Client: My target is bis(5'-nucleosyl)-tetraphosphatase (symmetrical): MTITDITYSNEYTSFSRQQLVAKVKSQLSQQRFDHVIRVEKTALELAERYHVDPQKVSIAALLHDYAKELKQETMRDKVISENLNLEMLNFGGAICHGPVGAVFAQKEFNIQDQDILNAIRHHTCGSQQMSELEKIIFIADYIEPERQAPTAPVARAYAKESLDKALAYIITQEILYLIDRGIAVYPATIETYNAYAVKNK

My starting nanobody is: QWQLVESGGGLVQAGGSLRLSCTASGFILSKYTTGWYRQTAGNEREWVAFIVPNGRTFYADSVKGRFTISRDNAKNTVYLQMNSLKPEDTAVYYCAAGIGRSGFESDYWGQGTPVTVSS

Backbone model:
């Protein structure tokens, strides 16, 4: 079965994959859209390896960056109007696009499945209790084939061994990056690290 | 200022050996995933070997069993021992250290050291 053959259950969304792809393409720059498509393919490969529902994986992957390129003011207005956690605004737009993207998935695409919504919501920072779907989207975003950084090949190797090993490596690398640059670390990122990357947990 | 400096490249006959070195200045190399990429003319860089902070090593399939990566923390240096060299190993070899979120390239690349394996 190819990616274009995926049919979504009405439980998940009323949209076809072709309709989702068209909306995502119109929402994002070409470069960001191409990344999203590579993430979907990578996530579906992980889903096959780890026996996760390919419909949920496809939907979450296609929508994970839906809010990525919103202007700063629009992003801020959405955080406020949807009663999301205002603390996010102190940490920059990169923290906000997951939670805001989940709101778009729910309201524009009629997605009510909390696992799909959480995979979008938590794809940047993770959470203390991640489902296999959430882990797959988080990891696929990091390891899709056009990532050339030294950390990507290592994360890909860990992903073949287990989702948790890949997650632990990635979250550690992200915290190291933030600390190295003196960038504030959003509390949820630390919670993910404590849950998955600490040896004596 | 953060720098990576490669050395040890050169011309070698097929079946021969070379040892590449990469020394970091301005940061502690062992805190990062570090290692090597290579690039042939007209092609994209491909990864070769990496060592992670805890010391675990990773190799591309094309070099497993022939190449060994190691790290000397006291010298802030990573090494690539290349044995049983083949003409296909001819490339510019780049040292890299990396951390980052998806979409970021490593900010720490060396200038490259050319390796030529003649038949």
């Amino acid at each position: 079965m190819t990616i274009t053959d995926i049919t979504y259950s009405n439980e998940y969304t009323s949209f076809s994959r072709q309709q989702l792809v068209a909306k995502v393409k119109s929402q994002l720059s070409q470069q960001r859209f191409d990344h999203v498509i590579r993430v979907e393919k990578t996530a579906l490969e992980l889903a096959e390896r780890y026996h996760v529902d390919p419909q949920k994986v496809s939907i979450a992957a296609l929508l994970h960056d839906y809010a990525k390129e919103l202007k700063q003011e629009t992003m801020r207005d959405k955080v406020i109007s949807e009663n999301l956690n205002l603390e996010m605004l102190n940490f920059g737009g990169a923290i906000c696009h997951g939670p805001v993207g989940a709101v778009f998935a729910q309201k524009e695409f009629n997605i009510q499945d909390q696992d799909i919504l959480n995979a979008i919501r938590h794809h940047t920072c993770g959470s203390q209790q991640m489902s296999e779907l959430e882990k797959i989207i988080f990891i696929a975003d990091y390891i899709e084939p056009e990532r050339q950084a030294p950390t990507a090949p290592v994360a890909r190797a860990y992903a073949k061994e287990s989702l948790d090993k890949a997650l632990a490596y990635i979250i550690t690398q992200e915290i190291l990056y933030l600390i190295d640059r003196g960038i504030a670390v959003y509390p949820a990122t630390i919670e993910t690290y404590n849950a998955y990357a600490v040896k004596n947990k | 200022q953060w720098q990576l400096v490669e050395s040890g490249g050169g011309l070698v006959q097929a079946g021969g050996s070379l040892r590449l070195s990469c020394t970091a200045s301005g940061f502690i190399l062992s805190k990062y995933t570090t290692g090597w990429y290579r690039q042939t003319a007209g092609n994209e860089r491909e990864w070769v070997a990496f060592i992670v902070p805890n010391g675990r090593t990773f190799y591309a399939d094309s070099v497993k069993g022939r190449f060994t990566i190691s790290r000397d923390n006291a010298k802030n240096t990573v090494y690539l021992q290349m044995n049983s060299l083949k003409p296909e190993d001819t490339a510019v070899y780049y040292c890299a250290a990396g951390i980052g979120r998806s979409g970021f390239e490593s900010d720490y690349w060396g200038q490259g050291t050319p390796v030529t394996v003649s038949s």

How does it sit?

Consultant: All structures and outcomes here are computed, not measured. Numbering runs sequentially along each chain, without an antibody scheme.

The binder's Trp47, Phe50, Val52 and Phe58 cover a hydrophobic target patch around Pro150, Pro153, Val154 and Tyr158. CDR1 hydrogen-bonds to target Tyr169 and Asp180, while CDR3 reaches target Asp141, Tyr142, Glu174 and Tyr177.

Client: I need at least the starting design's binding. Does p.Arg56Tyr + p.Gly103Ala clear that bar?

Consultant: In CDR2, Arg56 forms a salt bridge with target Glu161; in CDR3, Gly103 grazes target Arg147. The variant is predicted to fall far short, with no reliable pose. Losing the charge pair or crowding the loop could be responsible.

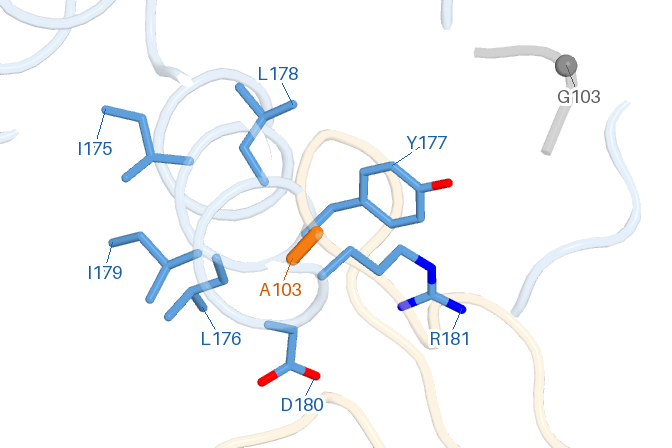
Mutation p.Gly103Ala overlaid on the earlier pose near target Tyr177 and Asp180, with old side chains gray, new ones orange and target residues blue. The close-ups each come from a single predicted structure, whose polar contacts are dashed; some don't hold up in repeat predictions, and the text doesn't count them.

Client: Does p.Ser102Asp make this a weaker binder?

Consultant: Ser102 in CDR3 hydrogen-bonds to target Asp141 and Arg147. Yes, predicted binding is weaker. No dependable pose emerges, but with the loop otherwise unchanged, the new carboxylate may sit too near target Asp141.

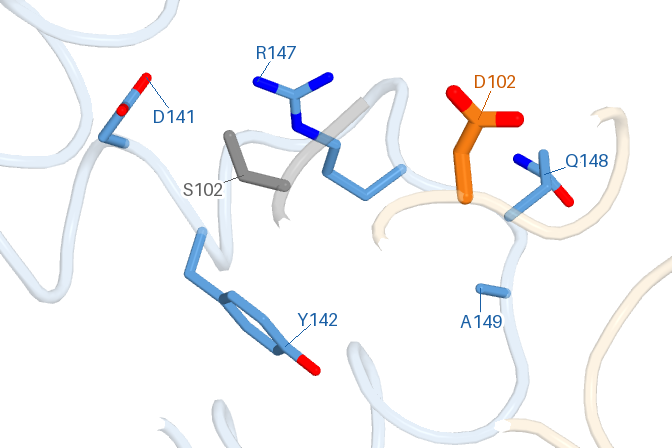
Mutation p.Ser102Asp overlaid on the earlier pose beside target Asp141 and Arg147.

Client: Rate p.Thr33Leu for binding.

Consultant: Thr33 in CDR1 rests against target Pro150 and hydrogen-bonds to target Tyr169. The prediction is very harmful, and the pose is uncertain. Leucine lacks the hydroxyl and is probably too bulky here.

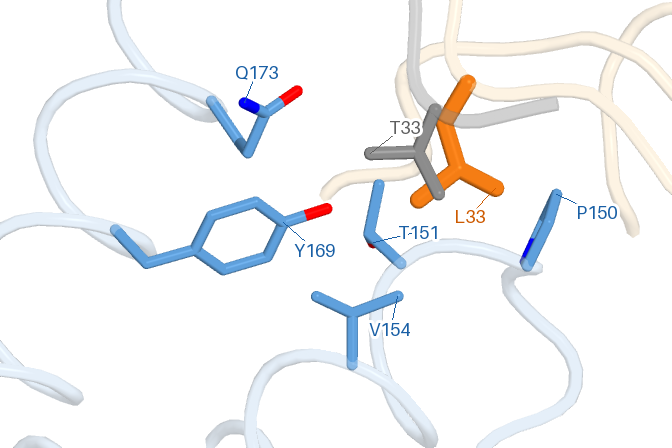
Mutation p.Thr33Leu among target Pro150, Val154 and Tyr169.

Client: Does p.Thr33Ile + p.Phe104Pro cost us anything?

Consultant: Binder Thr33 has that bond to target Tyr169, and Phe104 in CDR3 only brushes target Tyr177. Yes, much predicted binding is lost, leaving no trustworthy pose. Isoleucine keeps threonine's branching without its hydroxyl, and proline restricts the backbone; either could hurt.

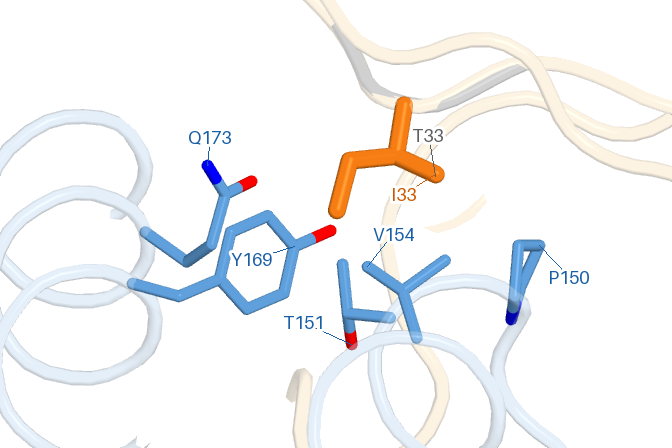
Mutation p.Thr33Ile overlaid on the earlier pose near target Pro150 and Tyr169.

Client: Briefly: p.Gly103Asp and binding?

Consultant: Binder Gly103 lies just within reach of target Arg147. The mutation impairs modelled binding. Aspartate finds no lasting partner, not even that arginine, so it may sacrifice glycine's flexibility for nothing.

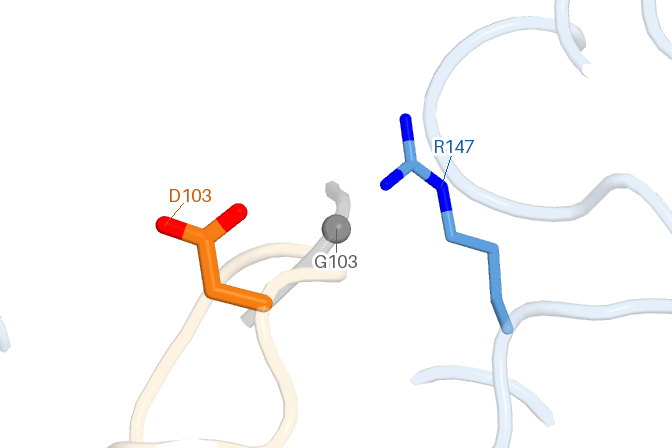
Mutation p.Gly103Asp with target Arg147.

Client: Can p.Gly103Ile out-bind the running best?

Consultant: This replaces the same glycine beside target Arg147. No, it is predicted to fall far short, and its placement is unclear. Since acidic and hydrophobic replacements both fare poorly, the loop probably needs glycine's smallness or backbone freedom.

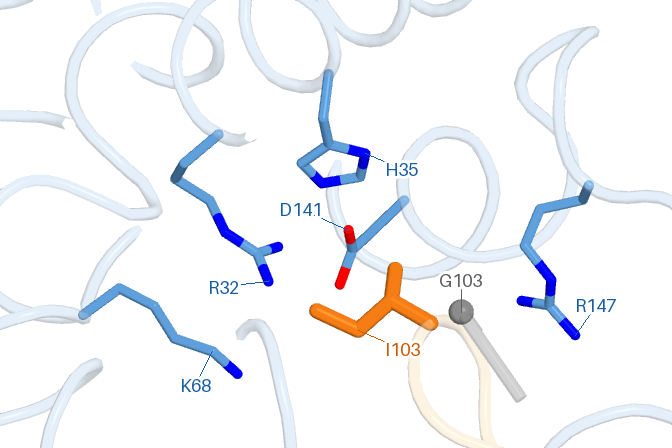
Mutation p.Gly103Ile with target Arg32, His35, Lys68, Asp141 and Arg147.

Client: The starting design still sets the bar. Does p.Ser102Asp + p.Phe104Ser clear it?

Consultant: Binder Ser102 bonds to target Asp141 and Arg147, while binder Phe104 skims target Tyr177. Yes, the pair surpasses it in the predictions and becomes the running best.

Binder Asp102 now lies against target Arg147, Gln148 and Ala149, hydrogen-bonding to the alanine's backbone, and binder Ser104 meets target Tyr177. Binder Gly100 gains a backbone bond to target Gln173, and binder Thr33 reaches target Val154, though binder Arg56 nears the like-charged target Lys165. Because p.Ser102Asp alone hurts, the smaller residue at 104 may let the loop resettle to accommodate it.

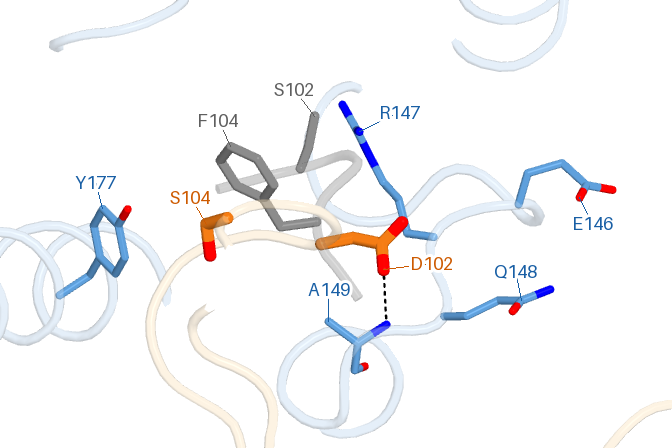
Mutations p.Ser102Asp + p.Phe104Ser near target Arg147, Ala149 and Tyr177, with the old binder overlaid on the new pose.

Client: Does adding p.Tyr108Gln weaken binding?

Consultant: Tyr108 in CDR3 makes only glancing contact with target Arg181. Yes, computed binding is far weaker. Glutamine holds no steady contact, binder Gly100 loses its bonds to target Thr151 and Gln173, and binder Thr33 leaves target Val154. Despite some new contacts elsewhere, this suggests that the aromatic ring helps position CDR3.

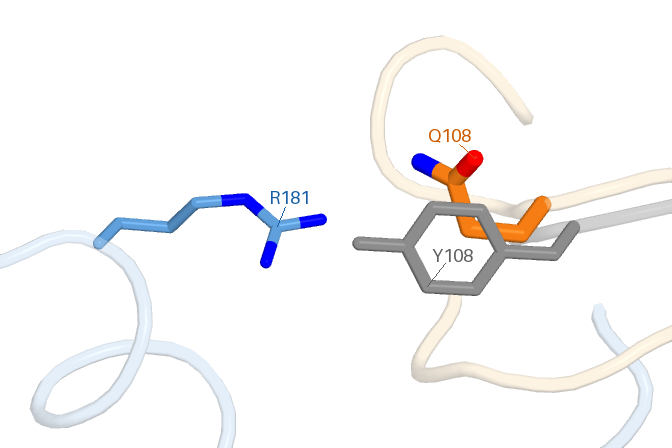
Mutation p.Tyr108Gln with target Arg181.

Client: How would you rate p.Ser104Trp?

Consultant: Binder Ser104 sits against target Tyr177. The change is expected to be very harmful. Tryptophan touches target Tyr177 and Leu178, but binder Thr33, Ile99 and Asp102 lose their packing with target Val154, Leu176 and Arg147, respectively. The large ring seems to gain its contact by displacing others.

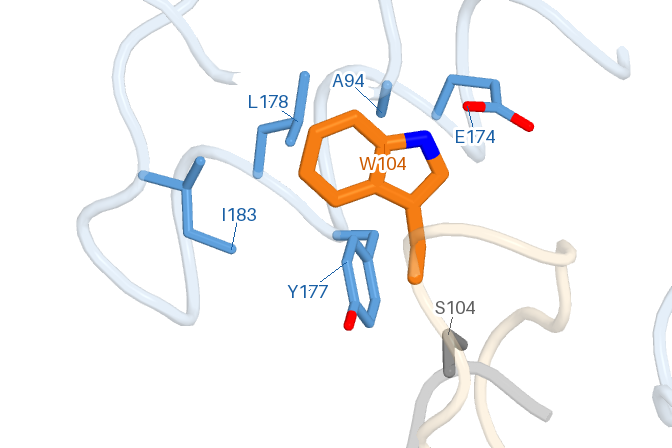
Mutation p.Ser104Trp beside target Tyr177 and Leu178.

Client: Does p.Lys31Ile cost any binding?

Consultant: Lys31 in CDR1 scarcely reaches target Leu176. No, predicted binding improves, and the mutation is carried forward. Binder Ile31 leans on target Asp180, binder Tyr32 gains a hydrogen bond to target Arg181, and packing on target Pro150 and Pro153 increases, although binder Ser104 leaves target Tyr177. A shorter, uncharged side chain may seat CDR1 more snugly.

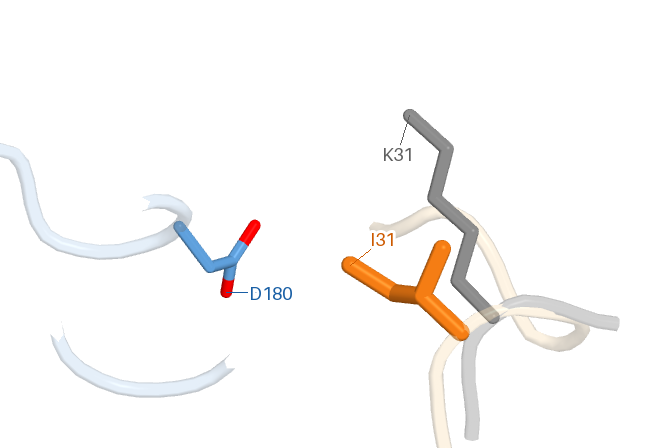
Mutation p.Lys31Ile beside target Asp180.

Client: In brief, what about p.Val52Asp + p.Gly100Glu?

Consultant: Val52 in CDR2 nestles against target Val154 and Tyr169. The backbone of Gly100 in CDR3 bonds to target Tyr142, Thr151 and Gln173. The pair severely impairs predicted binding and gives no convincing pose. Burying a charge in the hydrophobic patch or crowding that close backbone approach could explain it.

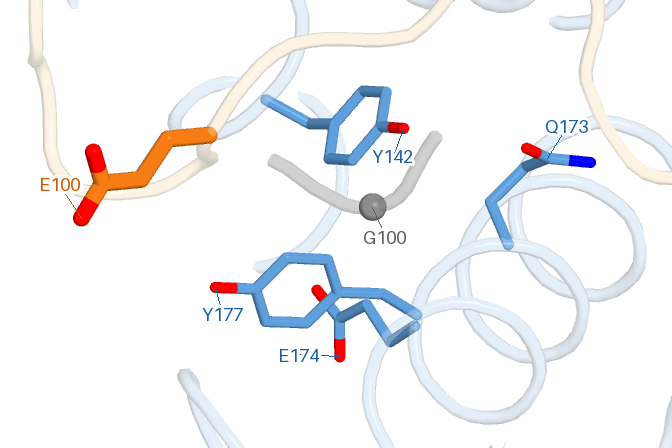
Mutation p.Gly100Glu overlaid on the earlier pose among target Tyr142, Gln173 and Glu174.

Client: Can p.Leu29Ile + p.Asp107Thr out-bind the running best?

Consultant: Leu29 in CDR1 has no consistent target contact, and Asp107 in CDR3 touches target Ala149. Yes, it is predicted to, and both mutations stay. Binder Ile29 remains off the interface and Thr107 touches the same alanine, so the contacts don't explain the gain, and neither mutation can take sole credit.

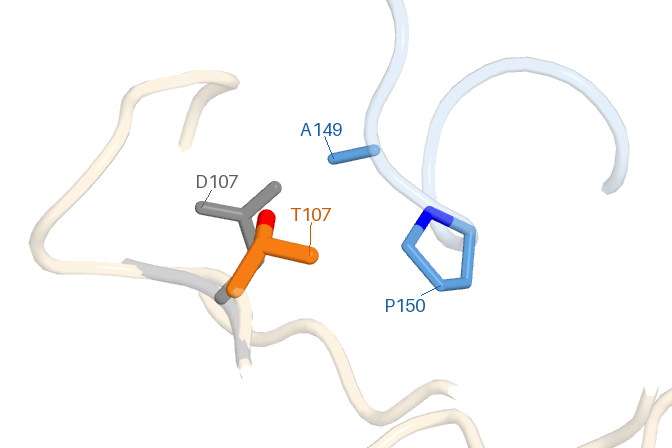
Mutation p.Asp107Thr beside target Ala149 and Pro150.

Client: I need something at least that good. Does p.Arg101Leu qualify?

Consultant: Arg101 in CDR3 forms salt bridges with target Asp141 and Glu174 and lies against target Tyr142, though near the positive target Arg147. No, predicted binding falls far short. Leucine keeps the tyrosine contact but neither bridge, and binder Asp102 loses hold of target Arg147 and Gln148. This acidic site appears to need a long, positive side chain.

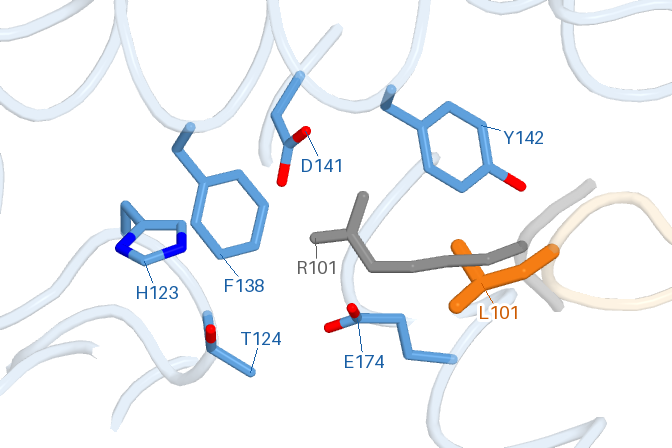
Mutation p.Arg101Leu among target Asp141, Tyr142 and Glu174.

Client: Is the binder weaker with p.Arg56Gly + p.Gly98Ile?

Consultant: Binder Arg56 lies along target Tyr158 and pairs with target Glu161. Gly98 in CDR3 lightly touches target Pro150, Thr151 and Gln173. Yes, modelled binding is far weaker, without a settled pose. Removing the salt bridge and adding bulk in a tight space are both plausible causes, which this trial cannot separate.

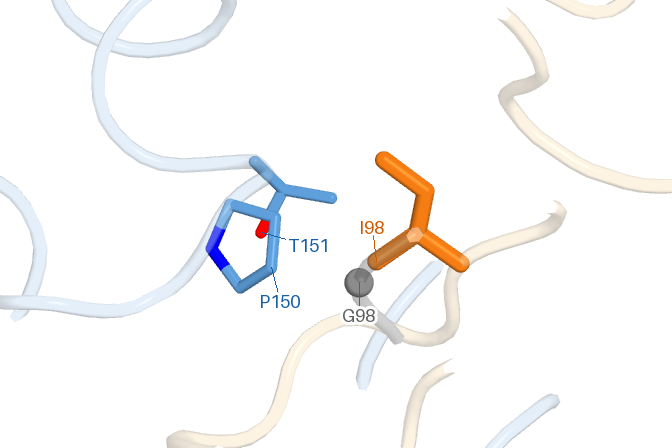
Mutation p.Gly98Ile beside target Pro150 and Thr151.

Client: Rate p.Thr33Leu + p.Ile99Met.

Consultant: Binder Thr33 contacts target Pro150, Val154 and Tyr169, while Ile99 in CDR3 rests on target Leu176 and Tyr177. The pair is predicted to be very harmful, and no reliable pose results. The leucine already hurts alone in the starting design and may suffice here, so methionine's effect is unknown.

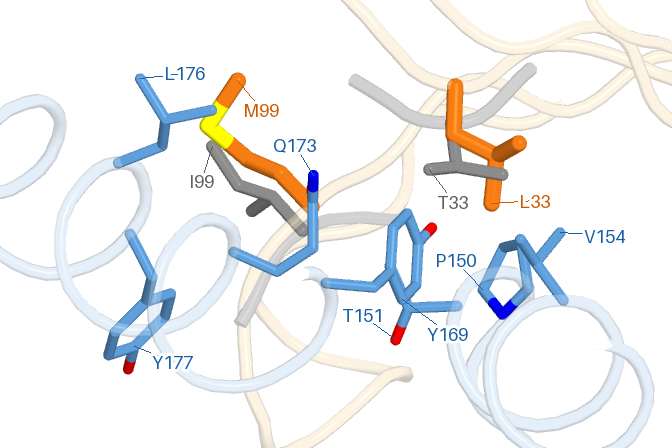
Mutations p.Thr33Leu + p.Ile99Met with target Pro150, Tyr169, Leu176 and Tyr177.

Client: Which design ranks best overall?

Consultant: The one carrying p.Leu29Ile + p.Lys31Ile + p.Ser102Asp + p.Phe104Ser + p.Asp107Thr. Its predicted binding is far better than the start's, and its interface is confidently modelled.

Its sequence is: QWQLVESGGGLVQAGGSLRLSCTASGFIISIYTTGWYRQTAGNEREWVAFIVPNGRTFYADSVKGRFTISRDNAKNTVYLQMNSLKPEDTAVYYCAAGIGRDGSESTYWGQGTPVTVSS

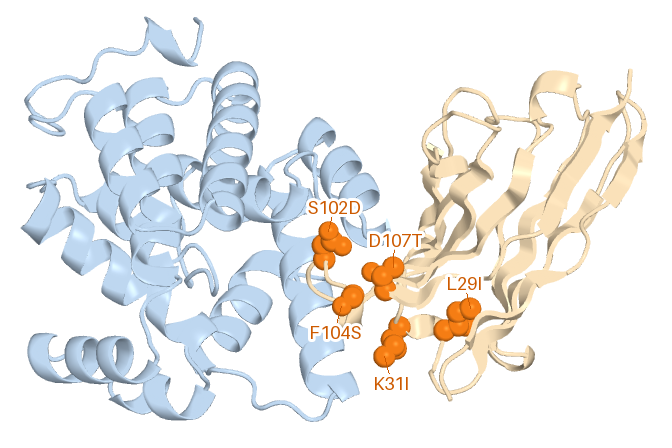
The whole final complex, with the target pale blue, the binder pale orange and side chains that differ from the start as orange spheres.

Client: So what does this target want from a binder?

Consultant: The predictions favor aromatic and hydrophobic residues at binder positions 47, 50, 52 and 58, covering the target helix from Pro150 to Tyr158, with binder Ile99 against target Leu176 and Tyr177. Polar anchors accompany them: binder Thr33 offers a small hydroxyl-bearing side chain to target Tyr169, binder Arg101 bridges target Asp141 and Glu174, and binder Arg56 pairs with target Glu161. The binder's Ile31, Tyr32 and Tyr108 engage the target's Asp180 and Arg181 edge.

In CDR3, the favored design keeps glycines at 98, 100 and 103, though only 103 is tested alone, and has Asp102 in company with the small Ser104. The predictions argue against large hydrophobic residues at binder positions 33, 103 and 104, and against giving up the charge at 101 or the ring at 108. Even where a residue hardly touches the target, avoid changes likely to unseat its neighbors.